User: The target is a CYTH domain-containing protein from Rhodoblastus.

Target sequence: MNVEIERKFLLRTNDWRAEVVDVERYRDGLIAETGCGKVRVRLADSFASLTVKSPATGLARHEFEYPISRSDAELMLTTMCGDMVAQKLRHRVIHEGFEWTVDVYEKRLAGIALAEIELDHEDQHIPLPPWVGAEVTGDARFHKRNMMRLSLASAAPLTVEDLLGLAFLAHA

Starting minibinder sequence: MKLKEKKMTLKELKEIAEANGEYLDPEDGLVVVRYTDEDGKPYLLIGLKISEDNSEDAIYNVVAVPIKKQ

Co-folded model of the target and the binder:
Amino acid sequence: MNVEIERKFLLRTNDWRAEVVDVERYRDGLIAETGCGKVRVRLADSFASLTVKSPATGLARHEFEYPISRSDAELMLTTMCGDMVAQKLRHRVIHEGFEWTVDVYEKRLAGIALAEIELDHEDQHIPLPPWVGAEVTGDARFHKRNMMRLSLASAAPLTVEDLLGLAFLAHA
Amino acid sequence: MKLKEKKMTLKELKEIAEANGEYLDPEDGLVVVRYTDEDGKPYLLIGLKISEDNSEDAIYNVVAVPIKKQ
Repeated sequence: MNVEIERKFLLRTNDWRAEVVDVERYRDGLIAETGCGKVRVRLADSFASLTVKSPATGLARHEFEYPISRSDAELMLTTMCGDMVAQKLRHRVIHEGFEWTVDVYEKRLAGIALAEIELDHEDQHIPLPPWVGAEVTGDARFHKRNMMRLSLASAAPLTVEDLLGLAFLAHA
Repeated sequence: MKLKEKKMTLKELKEIAEANGEYLDPEDGLVVVRYTDEDGKPYLLIGLKISEDNSEDAIYNVVAVPIKKQ
């Protein structure tokens, strides 16, 4: 069984850009979600995949990822996800021997950037880079599903400040 | 435009989500669900939990915001 354990953070500064070792564009679509988990399709520059994830328990969740053809992923993205398709640039960042990802969202979420680190176990000590801000692990405001839905109510891209203030009830 | 706040239960919000084929996570204190009114106009219901429990009777303070057409 595959287990994903991760922590998620806001960004304090842009200094992480100096430590980037790779960048790849992702288009992620949500196909289905139930109380038992969710199914997503991902189309990246170098691969395409179908992912099934359980709900999180603490920091951990089960994750099953299957490679699929690019043509299948494109069809799933265009026909099975509706407007729940997010686009982002995923940066791999190495800091003190630890690999981070910094996702800079595009299109409707172009005001959002988030740092994530995958852990080997829940108690793992990780030195935090100086460019990392507040931890938002498990914060529903920063769940991709919620960010995508909230973006439907705004002509301008959502920002981190909008989410922190809860875009308060989106009244303009 | 004036947005009215309304109190709704988790049960009511789940029924609206189910009508749109959407899953509503009961452990989130933030609810974002699509709603179409009787005239066919699309909205988001954005709710923040204001009671302490996670039962179907949990109370959310909810605002309806129009969805912009693409």

Model: The structures and binding effects here are computed rather than measured, so they may be mistaken.

User: What does the binder mutation L48E do?

Model: It is expected to leave affinity about the same. On strand 3, leucine grazes the target's L166, whereas glutamate rests against nearby F168, perhaps an even trade. The starting design remains the baseline.

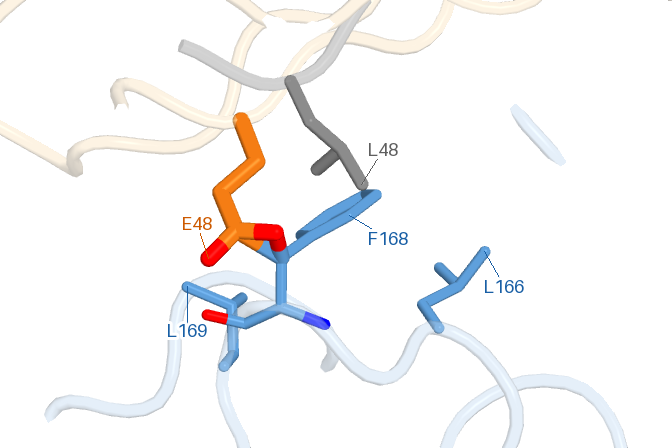
L48E near target L166, F168 and L169, with the old side chain gray, the new one orange and target residues blue. Throughout, dashed lines are the polar contacts of just the one model drawn; the text counts only contacts that most of the models share.

User: What about D28M?

Model: This is expected to be a far weaker binder. The loop aspartate touches the target's A140 and forms a salt bridge with its R145. Methionine cannot pair charges, a plausible cause, though the modelled complex is too uncertain to place it. D28 stays.

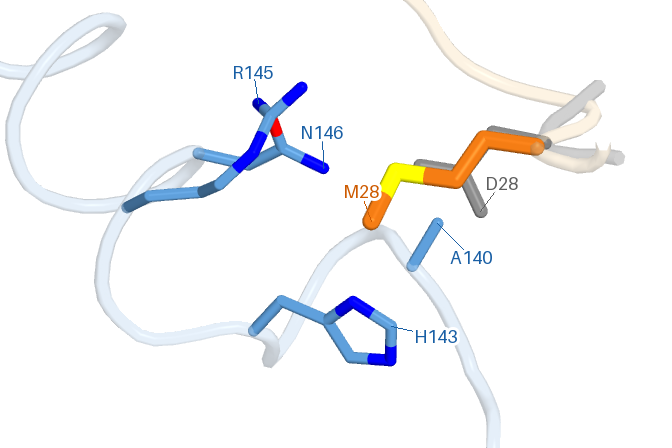
D28M with target A140, H143, R145 and N146.

User: And L3Y?

Model: Predicted affinity hardly moves. This loop leucine only brushes the target's L169, and tyrosine finds no lasting partner, so little seems to be at stake. The baseline is unchanged.

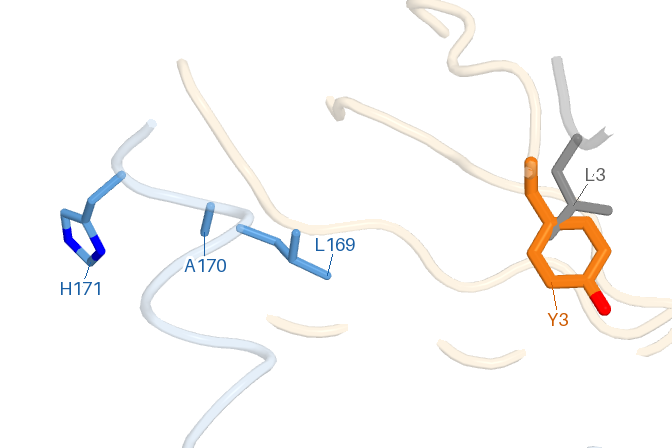
L3Y with target L169, A170 and H171.

User: How does R34K fare?

Model: It is expected to bind about as well as the baseline. Either side chain reaches from strand 2 to form a salt bridge with the target's D83. Lysine also meets target R149 and L152, but its positive charge lies near that of R149, which may cancel any benefit. R34 is retained.

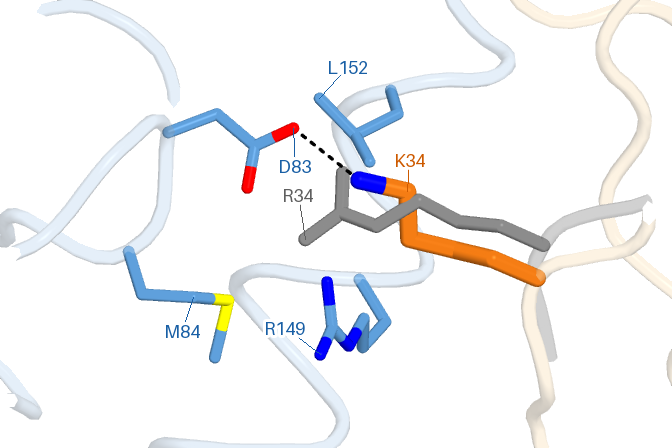
R34K with target D83, M84, R149 and L152.

User: What happens with V65E?

Model: The mutation is expected to enhance affinity, and it enters the baseline. Valine on strand 4 sits against the target's A153, while glutamate only skims it. That reduced contact does not explain the gain.

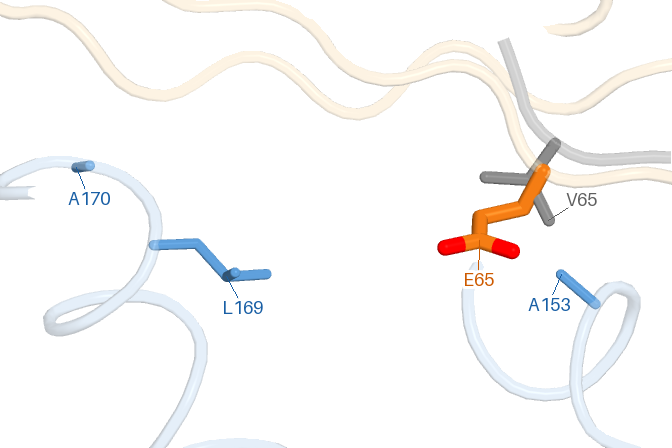
V65E with target A153, L169 and A170.

User: Suppose a step combines V33P with the reversal E65V?

Model: No appreciable change in affinity is expected. V65 regains its contact with the target's A153, and proline on strand 2 brushes target R149, where V33 has no stable contact. The two effects cannot be separated within this step, and the baseline keeps V33 and E65.

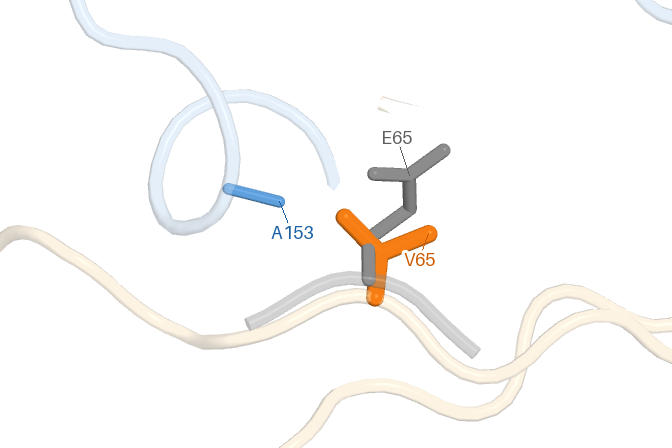
E65V beside target A153.

User: What does D28E do?

Model: The result is expected to be a stronger binder. Glutamate preserves the salt bridge to the target's R145, adds contact with its A140 and H143, and hydrogen bonds to its H143 and N146. The extra methylene probably lets the same negative charge reach more partners. Elsewhere, binder E5 meets target A172. E28 is carried forward.

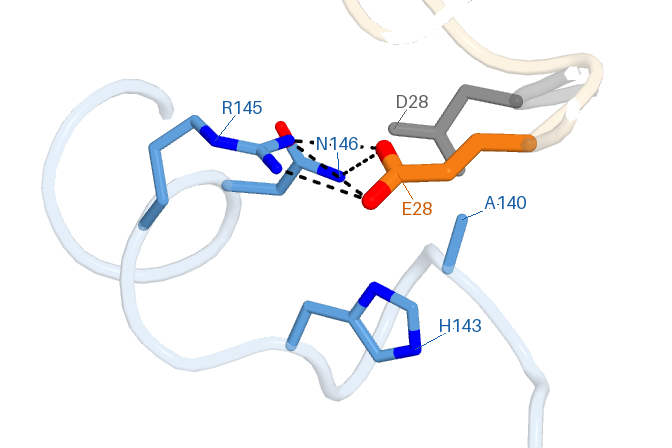
D28E with target A140, H143, R145 and N146.

User: And K68L?

Model: Expected affinity is essentially level, so K68 stays. Both loop residues touch the target's A153 and A155, with leucine adding S154. Both also make a backbone hydrogen bond to target L152, which needs no particular side chain and may explain the tolerance.

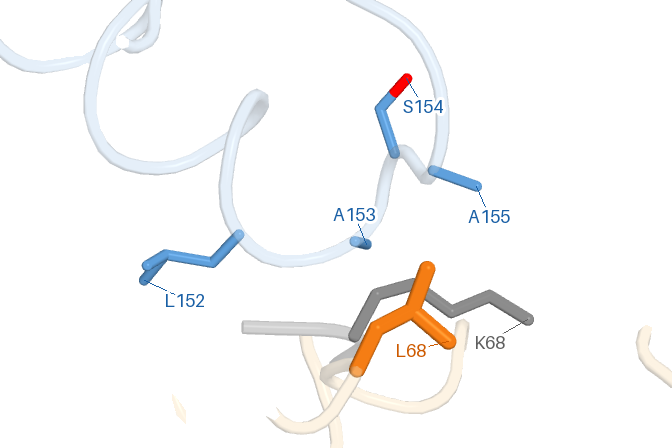
K68L with target L152, A153, S154 and A155.

User: How about Y23D together with L48Q?

Model: The pair is expected to reduce affinity sharply. The loop tyrosine lies across the target's E33, T34 and G35. Aspartate hydrogen bonds to the G35 backbone but covers less surface and puts an acid beside E33, while a backbone hydrogen bond switches from target R149 to R145. Q48 loses leucine's contacts with target A167 and A170, and binder E28 loses its salt bridge. Either mutation could contribute, and neither is kept.

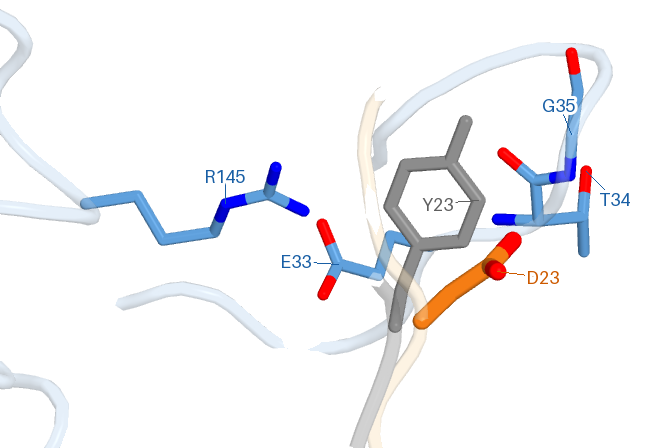
Y23D with target E33, T34, G35 and R145.

User: What comes of E5L with E28N?

Model: This design is expected to be a weaker binder. Loop position 5 touches the target's A172 either way. Neutral, shorter N28 replaces glutamate's salt bridge and hydrogen bonds with a bond to the backbone of target G138. That seems the likelier cause, though it is not isolated. Binder D25 takes up the pairing with target R145 but also approaches the like-charged target E33. The baseline stands.

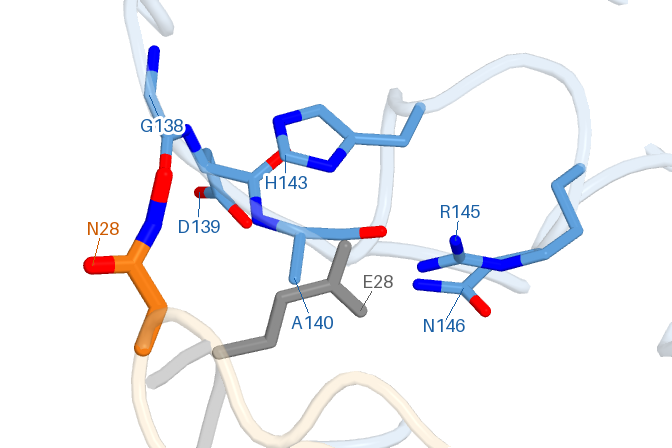
E28N with target G138, D139, A140, H143, R145 and N146.

User: And P42Q with V63Q?

Model: Together they are expected to enhance affinity, and both join the baseline. Position 42 on strand 3 has no stable target contact before or after, and position 63 on strand 4 gives up a faint one with target L169. Elsewhere, binder E27 gains a backbone hydrogen bond with target H171 and binder Y23 meets target R145, while some other contacts lapse. The benefit may be indirect and cannot be assigned to either glutamine.

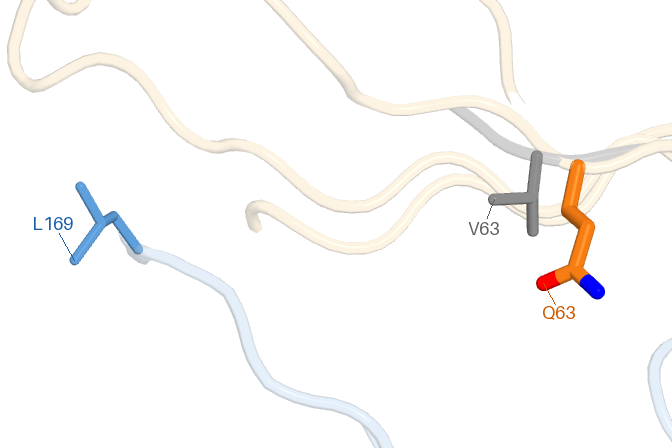
V63Q beside target L169.

User: What about A19E plus N61L?

Model: They are expected to reduce affinity greatly, so neither is adopted. Position 19 on helix 1 stays off the target, and leucine on strand 4 just reaches target L169, where asparagine has no lasting contact. Binder E27 loses its backbone bond to target H171, but the contacts do little to explain so large a drop.

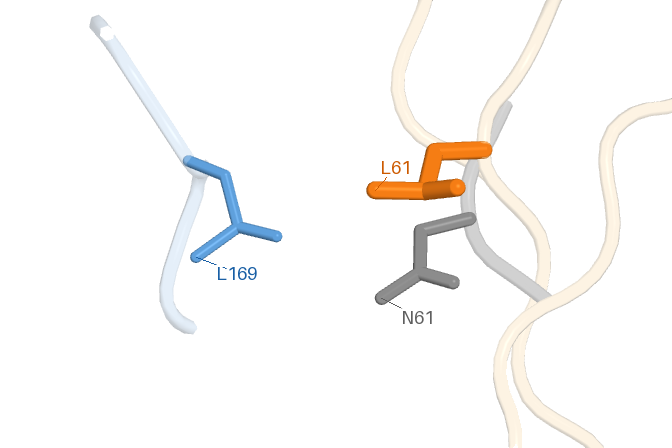
N61L beside target L169.

User: What does Y23D do alone?

Model: It is expected to make a much weaker binder. Tyrosine covers the target's E33, T34, G35 and R145, with a backbone hydrogen bond to its R149. Aspartate only grazes E33, T34 and R149, and the binder shifts position. This mutation is therefore damaging without L48Q, probably because a small acid cannot replace a broad ring next to a target glutamate. Y23 stays.

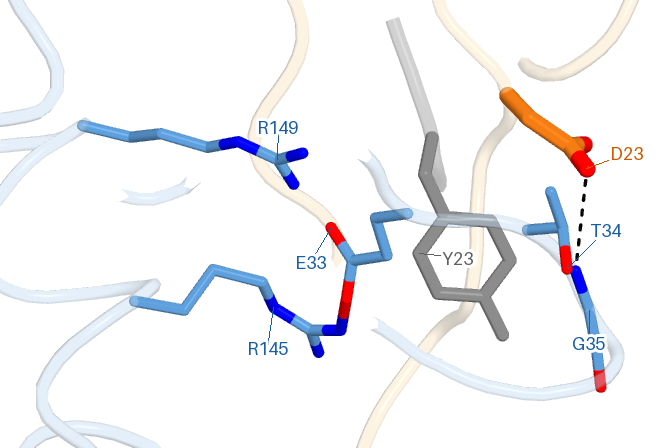
Y23D with target E33, T34, G35, R145 and R149.

User: How does a step with E22A and E52N turn out?

Model: A far weaker binder is expected. Alanine removes the salt bridge from binder E22 to target R149, and neighboring Y23 loses its backbone bond to that arginine. In another loop, N52 gives up only a light touch on target L169. The lost charge pair is the more plausible cause, though neither mutation is tested alone. Both are set aside.

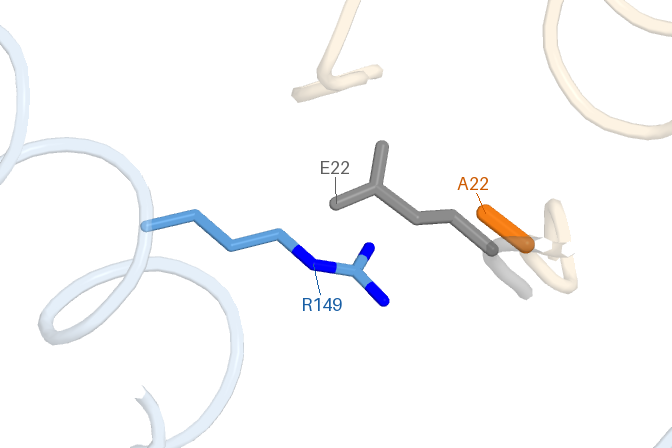
E22A beside target R149.

User: And E56L?

Model: It is expected to reduce affinity. Neither residue at this loop position holds a target contact, yet backbone bonds from binder E27 to target H171 and from binder K49 to target L169 disappear. Replacing a charge with a hydrophobic group may disturb them indirectly. The baseline keeps E56.

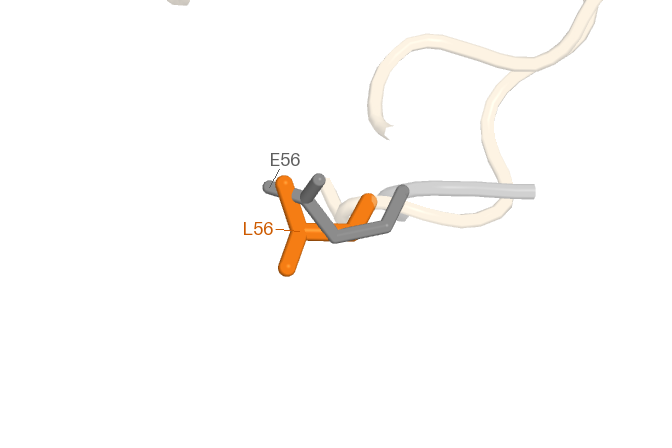
E56L, with no target residue near enough to draw.

User: What about L48I with K68R?

Model: That combination is expected to be a weaker binder. Leucine contacts the target's L166 and F168, whereas isoleucine, branched closer to the backbone, retains only L166. Arginine keeps the backbone bond to target L152, adds a bond to the A153 backbone and lies along A153 to A155. Binder E27 also lets go of target H171. The losses may outweigh the additions, but the mutations' shares are unknown. Neither is carried forward.

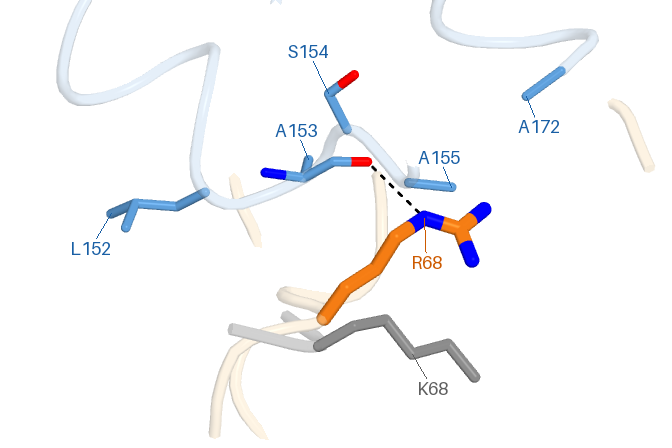
K68R with target L152, A153, S154, A155 and A172.

User: And E28Q with K49R?

Model: This step is expected to reduce affinity steeply. Glutamine has glutamate's length without its charge, and it keeps contact with the target's A140 while losing H143, R145 and N146. On strand 3, R49 loses lysine's contact and backbone bond with target L169, and the binder shifts. Both changes could matter, and the baseline stays as it is.

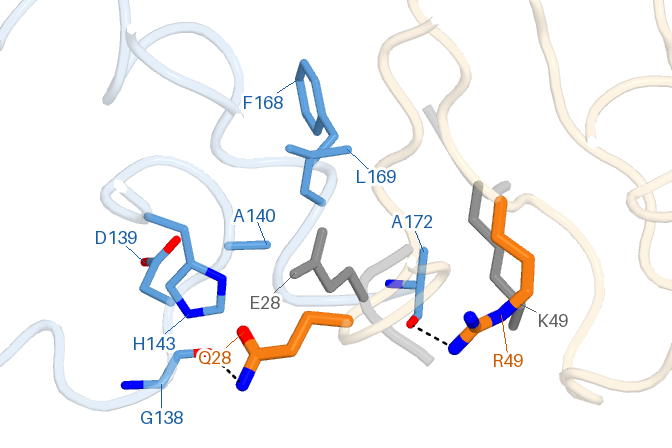
E28Q and K49R with target G138, D139, A140, H143, F168, L169 and A172.

User: Which design is best overall?

Model: The one carrying D28E, P42Q, V63Q and V65E. It is expected to be a far stronger binder than the start, and its interface is modelled with confidence.

Final sequence: MKLKEKKMTLKELKEIAEANGEYLDPEEGLVVVRYTDEDGKQYLLIGLKISEDNSEDAIYNVQAEPIKKQ

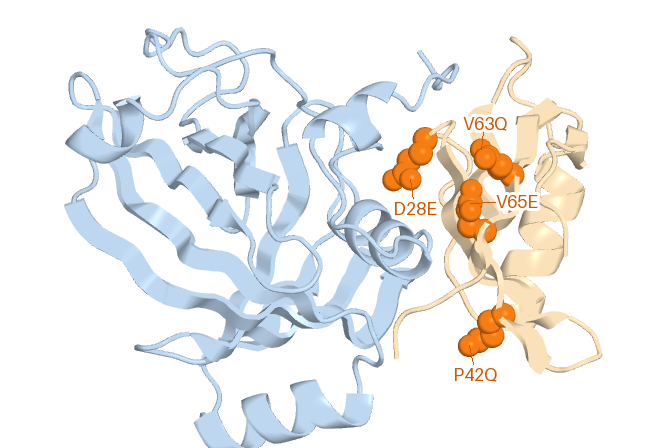
The final complex, with the target pale blue, the binder pale orange and side chains that differ from the start as orange spheres.

User: What does this target want from a binder?

Model: The predictions favor glutamate at binder position 28, with the charge to pair with target R145 and the reach to bond with H143 and N146. They favor tyrosine at 23, spread over target E33 to G35, and probably an acid at 22 facing target R149. At 34, either arginine or lysine can pair with target D83.

The binder's strands supply hydrophobic contact. L30 and L48 meet target L166 and F168, while V32, L44 and I46 gather around target L150. Of these binder positions only 48 is varied, and it tolerates glutamate in the starting design. Backbone bonds from binder E27, K49 and K68 hold target H171, L169 and L152, respectively. At the margins, the predictions favor binder E65 and the Q42 and Q63 pair, for reasons the contacts leave unclear.

They disfavor aspartate at 23, leucine at 56 and the A19E and N61L pair. Every design with an uncharged residue at 22 or 28 is also expected to be a weaker binder, although only D28M tests that on its own.